Mutating a minibinder against a MoaD/ThiS family protein

Target, a MoaD/ThiS family protein from Pseudomonadota: MSHIVIRIPTPLRGHTAGADEVPVEARSVGEALARLGELHPGILERVLDGDGQPRQFVNIFLGSGNVRALDGMNTPVRDGDVLAIIPAVAGGGHESGGCKTESPSGTDYRA

Starting binder, 81 residues: GPPLKPLSKAEDKEMAKSGLRILKKEYKKWKKDGKKISPKKLAKIIKRKLRKELKKYPPEYADDLGDMMLMAFFMQNVAQQ

The predicted pose of the binder on its target:
């Protein structure tokens, strides 16, 4: 079990009784989010889709790494880690991690 | 409000795509018009259009989407220093 902090974005703080950070004990990202949902019912429907994956306009970062580029919900966590729930504008599917400006995806070059 | 059924992956993707289209269109227009209205008023216009576009879903989904996308958008594209 690792002691971590889940950072809650402002639009979701109505679901965490105003808390901007929620401390949890967990072994993985998925377990941490499950603990969050136990402590604050209703928040997981705003963060995860029906398959238990982050919604398109939601990114989840473990430190500087987007969990989609790691092991997803199975990504292990360590003591002192910060799991940040970050609103996303760009649809999330091509985020490689960090706060980079997205490049346009390549077009098919069959012209 | 009442418990909401999680969206399927396909529904979530479609909702996000629609929301992004509206957000990009209204932001581009706002910039081109010289940012004459406040960011707060722009946000209100965008949320109203999101609710109308997403009327087939429970209204809480459009509200949540709007709040999340507008926060991300203002962090990226409006002054945050």

The site is a hydrophobic patch (target P11, L12, F57 and P87 to A90) beside a polar rim (target R46, D49, R55 and Q56). The binder's third helix covers the patch with L65, M68, M71 and A72, while its first helix and N-terminal loop follow the rim. Binder D12 and D64 form salt bridges with target R55 and R46, respectively.

All structures here are modeled, so read every effect on binding as a prediction. Each variant is made from and compared with the baseline, the best design so far.

1. With K9->M and M68->I, the complex is predicted to form less readily. Binder K9 only grazes target D49 and D51, whereas M68 lies against target P11, L12, F57 and P87. The variant has no reliable pose, but a shorter, branched isoleucine may fill that patch less well.

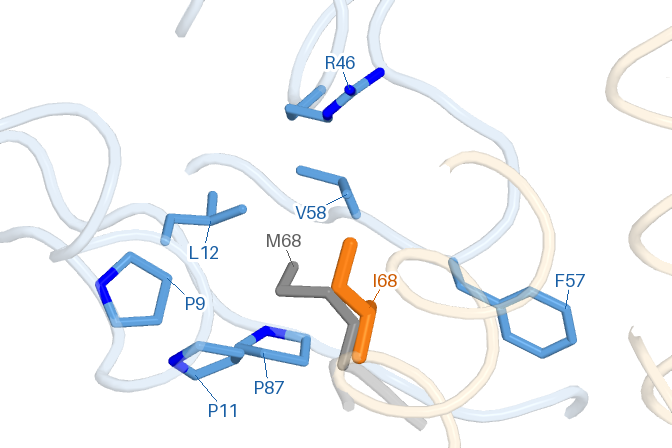
Binder M68->I, old side chain in gray and new in orange, with target residues including P11, L12, F57 and P87 in blue. In every panel, a dashed line is a polar contact in that particular model; a bond that most other predictions lack is treated as absent in the text.

2. The predicted effect of D12->A and M69->E on binding is a large reduction. Alanine cannot reproduce D12's salt bridge to target R55 or its hydrogen bond to the target Q56 backbone. Glutamate adds charge where M69 skirts target F57, A88 and V89. Either could hurt, and the new pose is uncertain.

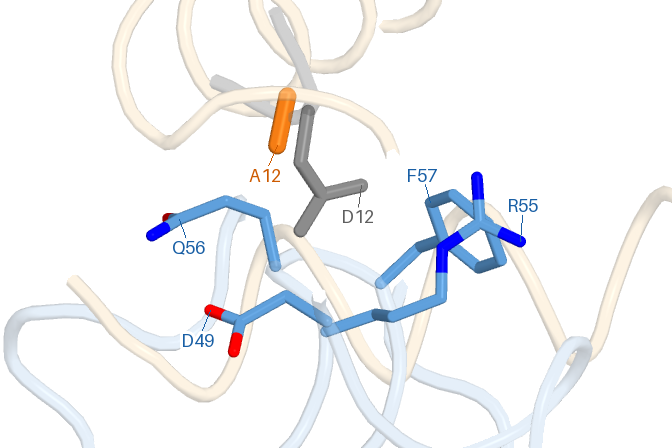
Binder D12->A, overlaid on the baseline pose, with target D49, R55, Q56 and F57.

3. If the binder takes I37->K and Y61->D, its complex is expected to form more readily. Loop position 37 has no lasting target contact before or after. In helix 3, Y61 only brushes target R55, while D61 forms a salt bridge with it, a plausible source of the gain. The pose also shifts: binder L4, A16 and D64 pick up target E45, F57 and H15, respectively, and M68 leaves target F57. Both mutations enter the baseline.

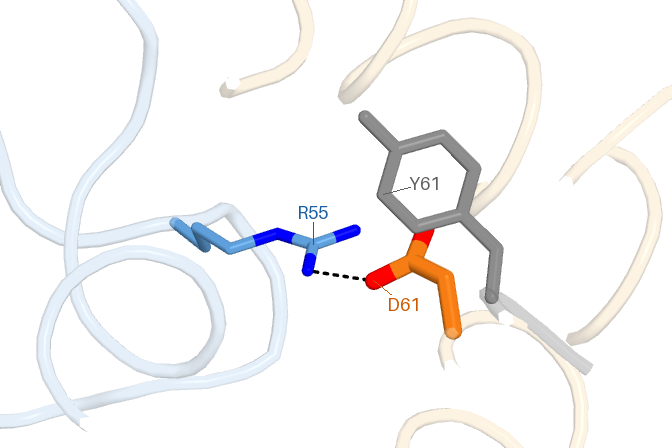
Binder Y61->D beside target R55.

4. With D12->E and A43->N, engagement with the target likely fades sharply. A43, in helix 2, makes no steady target contact. Glutamate keeps D12's charge but is longer, so the bonds to target R55 and Q56 may depend on exact reach. There is no dependable pose to confirm this.

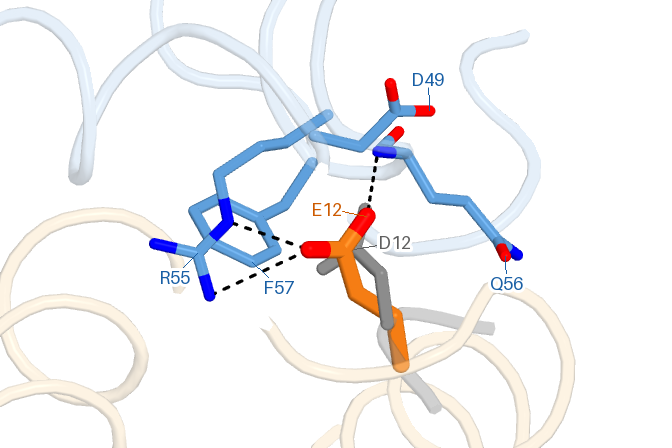
Binder D12->E with target D49, R55, Q56 and F57.

5. Predicted binding under L20->K and M71->E is impaired. In helix 1, K20 rests on target A90, which L20 only grazed. E71 keeps M71's contacts with target P11 and P87 but loses target Y109. A carboxylate is probably a poor partner for two nonpolar proline rings, though the lysine may share the blame.

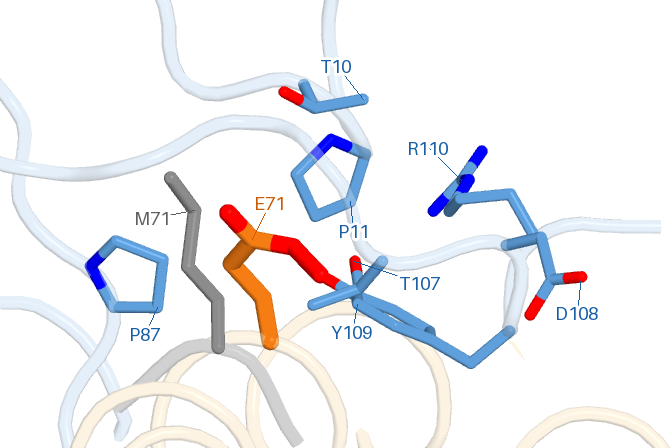
Binder M71->E with target residues including P11, P87 and Y109.

6. With L65->A and Q76->E, the modeled complex forms much more readily. L65 only brushed target R55 and F57, whereas A65 sits against F57, suggesting that a small side chain lets helix 3 settle closer. E76 keeps Q76's contact with target V89 and adds target H94. Binder E60 gains a salt bridge to target R46, D64 reaches target L12 and M68 regains target F57, while A16 and M71 lose target F57 and Y109, respectively. The credit cannot be divided, and both mutations enter the baseline.

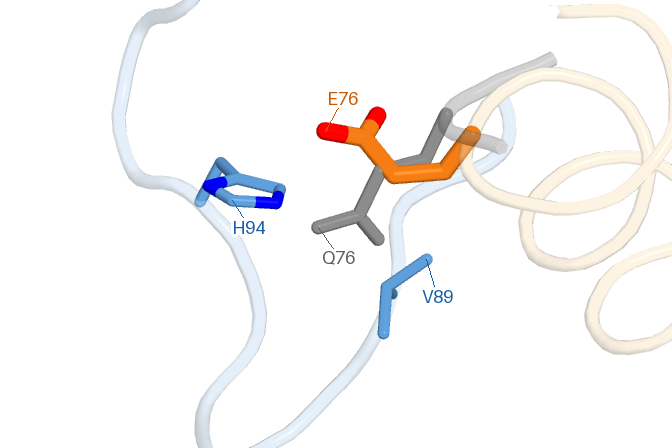
Binder Q76->E with target V89 and H94.

7. The computed effect of K9->R and A72->I is a large drop in binding. K9 remains peripheral in the baseline, while A72 nestles against target P87, A88 and V89. Isoleucine may be too bulky there, although the variant cannot be placed with confidence.

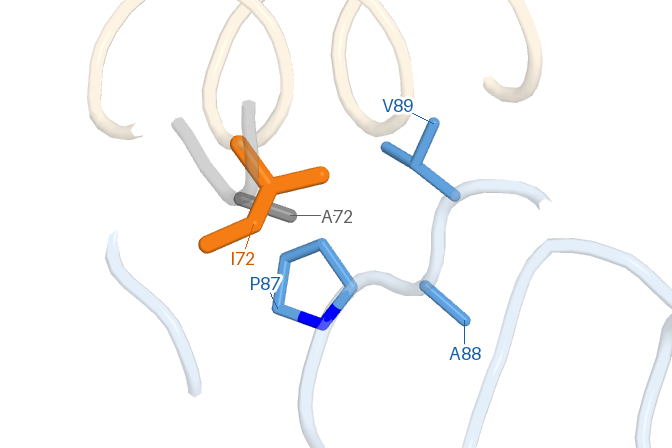
Binder A72->I with target P87, A88 and V89.

8. If the binder undergoes P6->G and A65->L, its complex is predicted to form far less readily. Glycine gives up P6's contact with target E45 and may loosen the loop. L65 still meets target F57, but the pose shifts: binder D64 loses target L12 and H15, and L4 loses target R46. New contacts, including a salt bridge from D61 to target R46, apparently do not compensate.

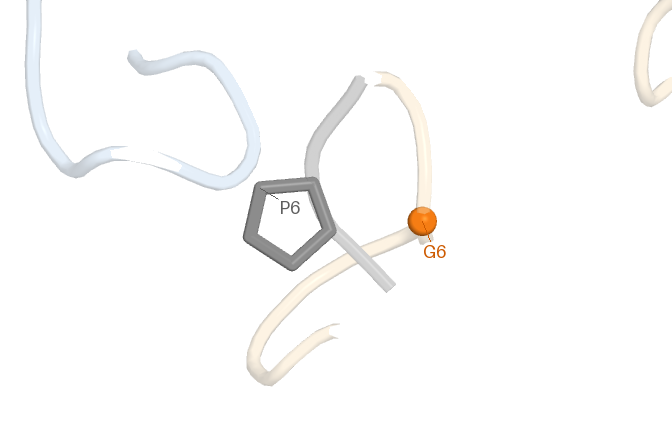
Binder P6->G, with the old binder overlaid on the new pose and no target residue near enough to draw.

9. With L4->S and A72->M, predicted engagement fades steeply, leaving no trustworthy pose. Serine removes the loop leucine that leans on target E45 and R46. Methionine again puts bulk opposite target P87 to V89, which fits the idea that binder position 72 has little room.

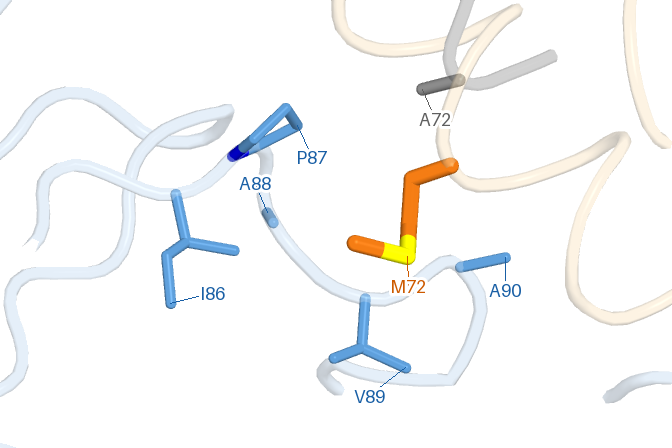
Binder A72->M with target I86 through A90.

10. Under P3->H and L20->M, predicted binding is roughly preserved, and the baseline stays as it is. H3 loses P3's faint contact with target E45, while M20 sits more fully on target V89 and A90 than leucine did. Binder L4 comes off target E45 and R46 at no net cost, hinting that A72->M was the bigger problem in variant 9.

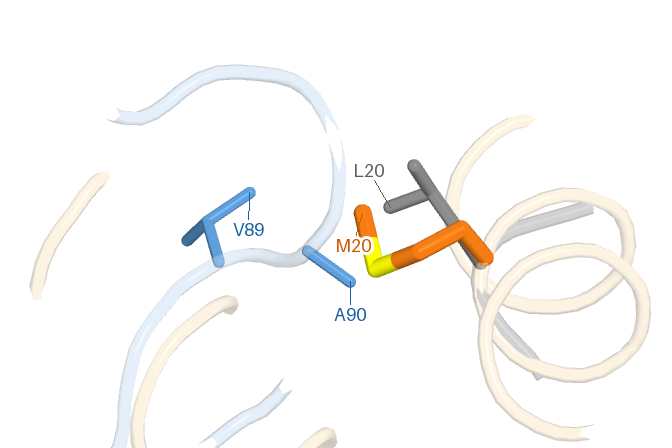
Binder L20->M with target V89 and A90.

11. With L20->V and D61->Y, the complex is expected to form less readily. V20 rests on target A90, which leucine only skimmed. Y61 contacts target E45 and R55, with a backbone hydrogen bond to the latter, but D61's salt bridge is gone. So is the one from binder E60 to target R46. Charge pairing seems to suit these arginines better than aromatic packing.

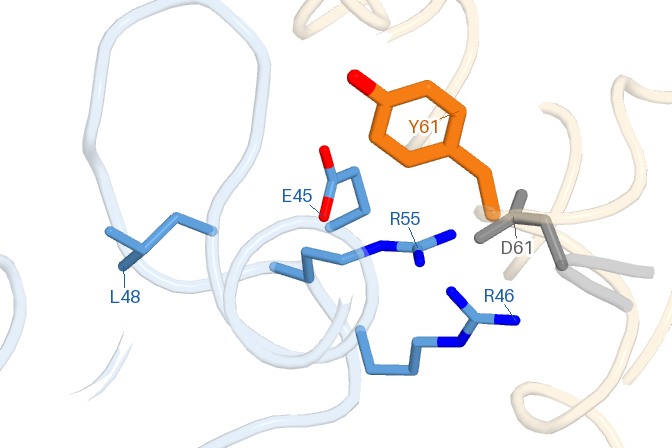
Binder D61->Y with target E45, R46, L48 and R55.

12. The modeled effect of D12->Q and A65->L is a large reduction in binding. Glutamine can hydrogen bond but lacks the charge D12 offers target R55, and leucine restores bulk where A65 meets target F57. With the pose unresolved, both are suspects.

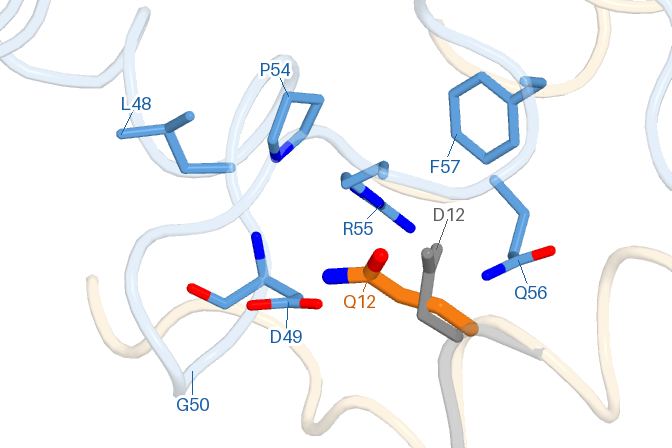
Binder D12->Q, overlaid on the baseline pose, with target residues including D49, R55 and Q56.

13. If the binder takes D12->Y and A65->D, its complex is expected to form much less readily. No clear pose emerges. Tyrosine replaces a compact partner of target R55 with a large neutral ring, and aspartate at 65 would presumably have to shed water to lie against target F57.

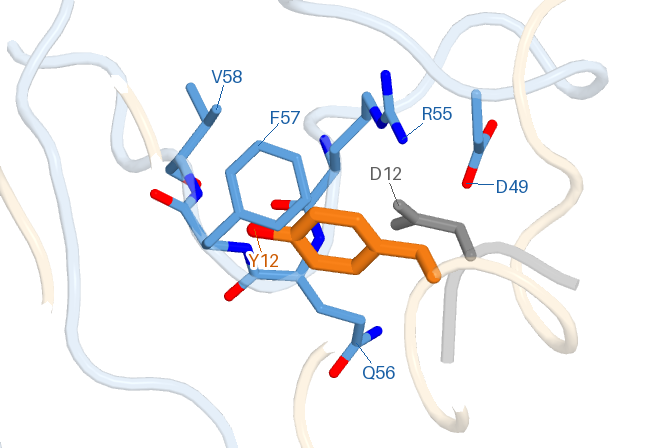
Binder D12->Y, overlaid on the baseline pose, with target D49 and R55 through V58.

14. With K9->R and M71->D, computed engagement falls off sharply. R9 turns a glancing contact into a salt bridge with target D49 and a backbone hydrogen bond with target D51. D71, however, keeps target P87 and loses target P11, and the pose shifts, taking binder L4 and P6 off target E45. As in variant 5, an acid facing the prolines looks costly.

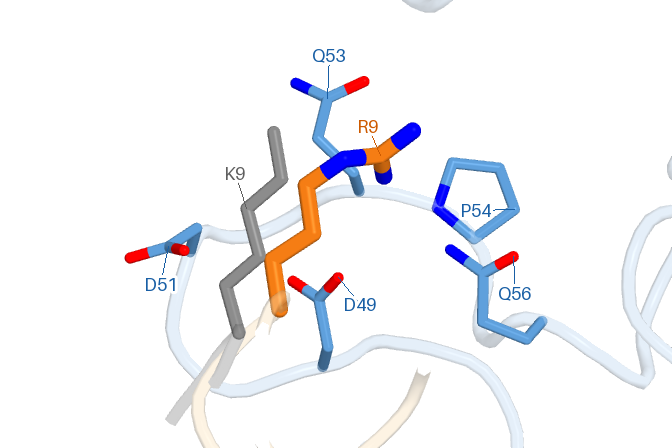
Binder K9->R with target residues including D49, D51 and Q56.

15. Predicted binding under D61->Q and D67->F is severely impaired. Glutamine removes the charge paired with target R55. D67 lies against target P11, where phenylalanine might seem a good match but could be too large. Without a reliable pose, the cause stays open.

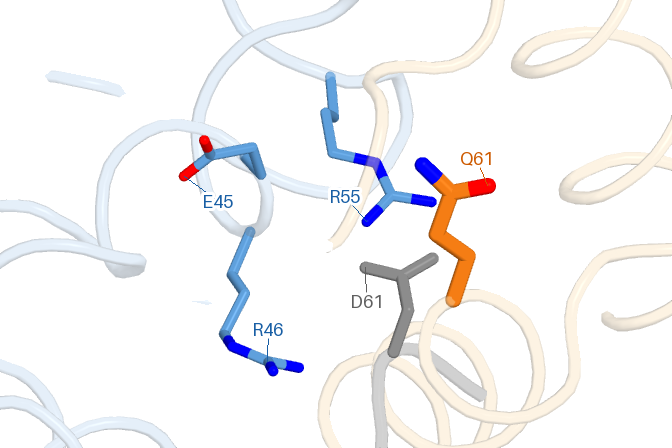
Binder D61->Q with target E45, R46 and R55.

16. With L7->A and M69->I, the modeled complex forms far less readily, and its geometry is uncertain. L7 bonds to target G50 backbone to backbone, which alanine could also do, so that contact does not explain the loss. M69 rests on target F57, and a beta-branched isoleucine may suit that spot, or the helix, less well.

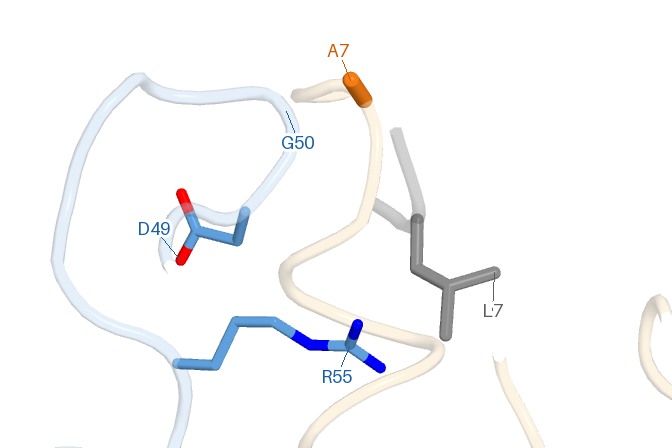
Binder L7->A, overlaid on the baseline pose, with target D49, G50 and R55.

17. The predicted effect of D12->H and K13->E is a large loss of binding. Histidine lacks the carboxylate that pairs with target R55, and glutamate reverses the charge of a residue lying on target Q56. The variant has no settled pose, but it fits the pattern of the other D12 replacements.

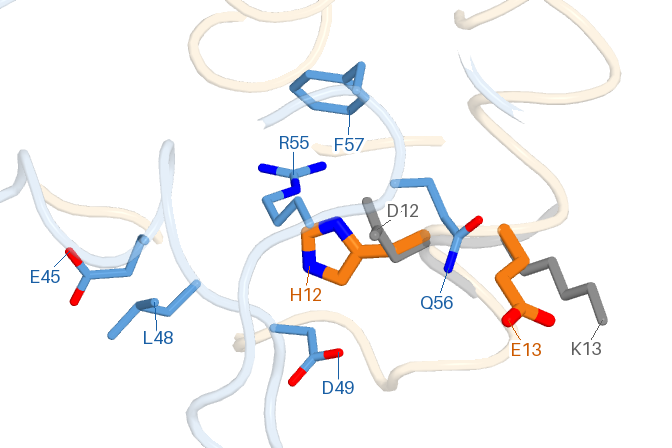
Binder D12->H and K13->E, overlaid on the baseline pose, with target residues including D49, R55 and Q56.

18. If the binder undergoes D61->Y and A65->L, its complex is predicted to form much less readily. Y61 merely grazes target R55 in place of the salt bridge. L65 stays on target F57, but the pose shifts, breaking binder E60's bridge to target R46 and D64's contact with target L12. The drop exceeds that of variant 11, which also carries Y61, suggesting that L65 adds a cost of its own.

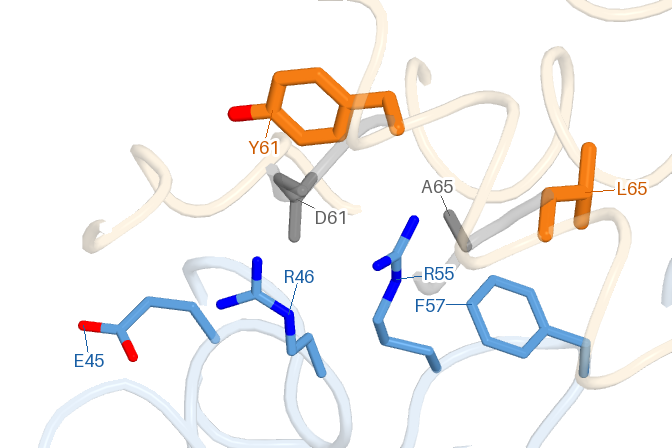
Binder D61->Y and A65->L with target E45, R46, R55 and F57.

The best design overall is variant 6, which carries I37->K, Y61->D, L65->A and Q76->E. It is predicted to bind far better than the starting binder, and its interface is modeled with confidence.

Final binder: GPPLKPLSKAEDKEMAKSGLRILKKEYKKWKKDGKKKSPKKLAKIIKRKLRKELKKYPPEDADDAGDMMLMAFFMENVAQQ

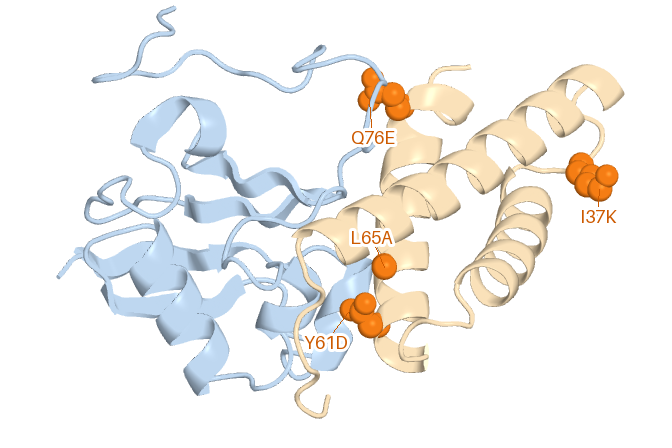
The whole final complex, with the target in pale blue, the binder in pale orange and side chains that differ from the start as orange spheres.

So what does this target want? The mutations all come in pairs, so preferences at single positions are inferences. On the hydrophobic patch, the predictions favor a helix that mixes flexible nonpolar side chains with very small ones. Binder M68 and M71 cover target P11 and P87, M68 and M69 meet target F57, and alanines at 65 and 72 fit against target F57 and P87 to V89, respectively.

Around the rim, they favor acids facing the target's arginines: binder D12 and D61 for target R55, and binder E60 and D64 for target R46. Position 12 appears to need aspartate specifically, since every variant replacing it fares far worse, even with glutamate. Binder E76 extends the interface to target H94, and the backbone of binder L7 holds target G50. Binder positions 3 and 20 tolerate at least histidine and methionine, respectively.

The predictions disfavor bulk at binder positions 65 and 72, acids at 65, 69 and 71, isoleucine at 68 and 69, and loss of the negative charge at 12 or 61.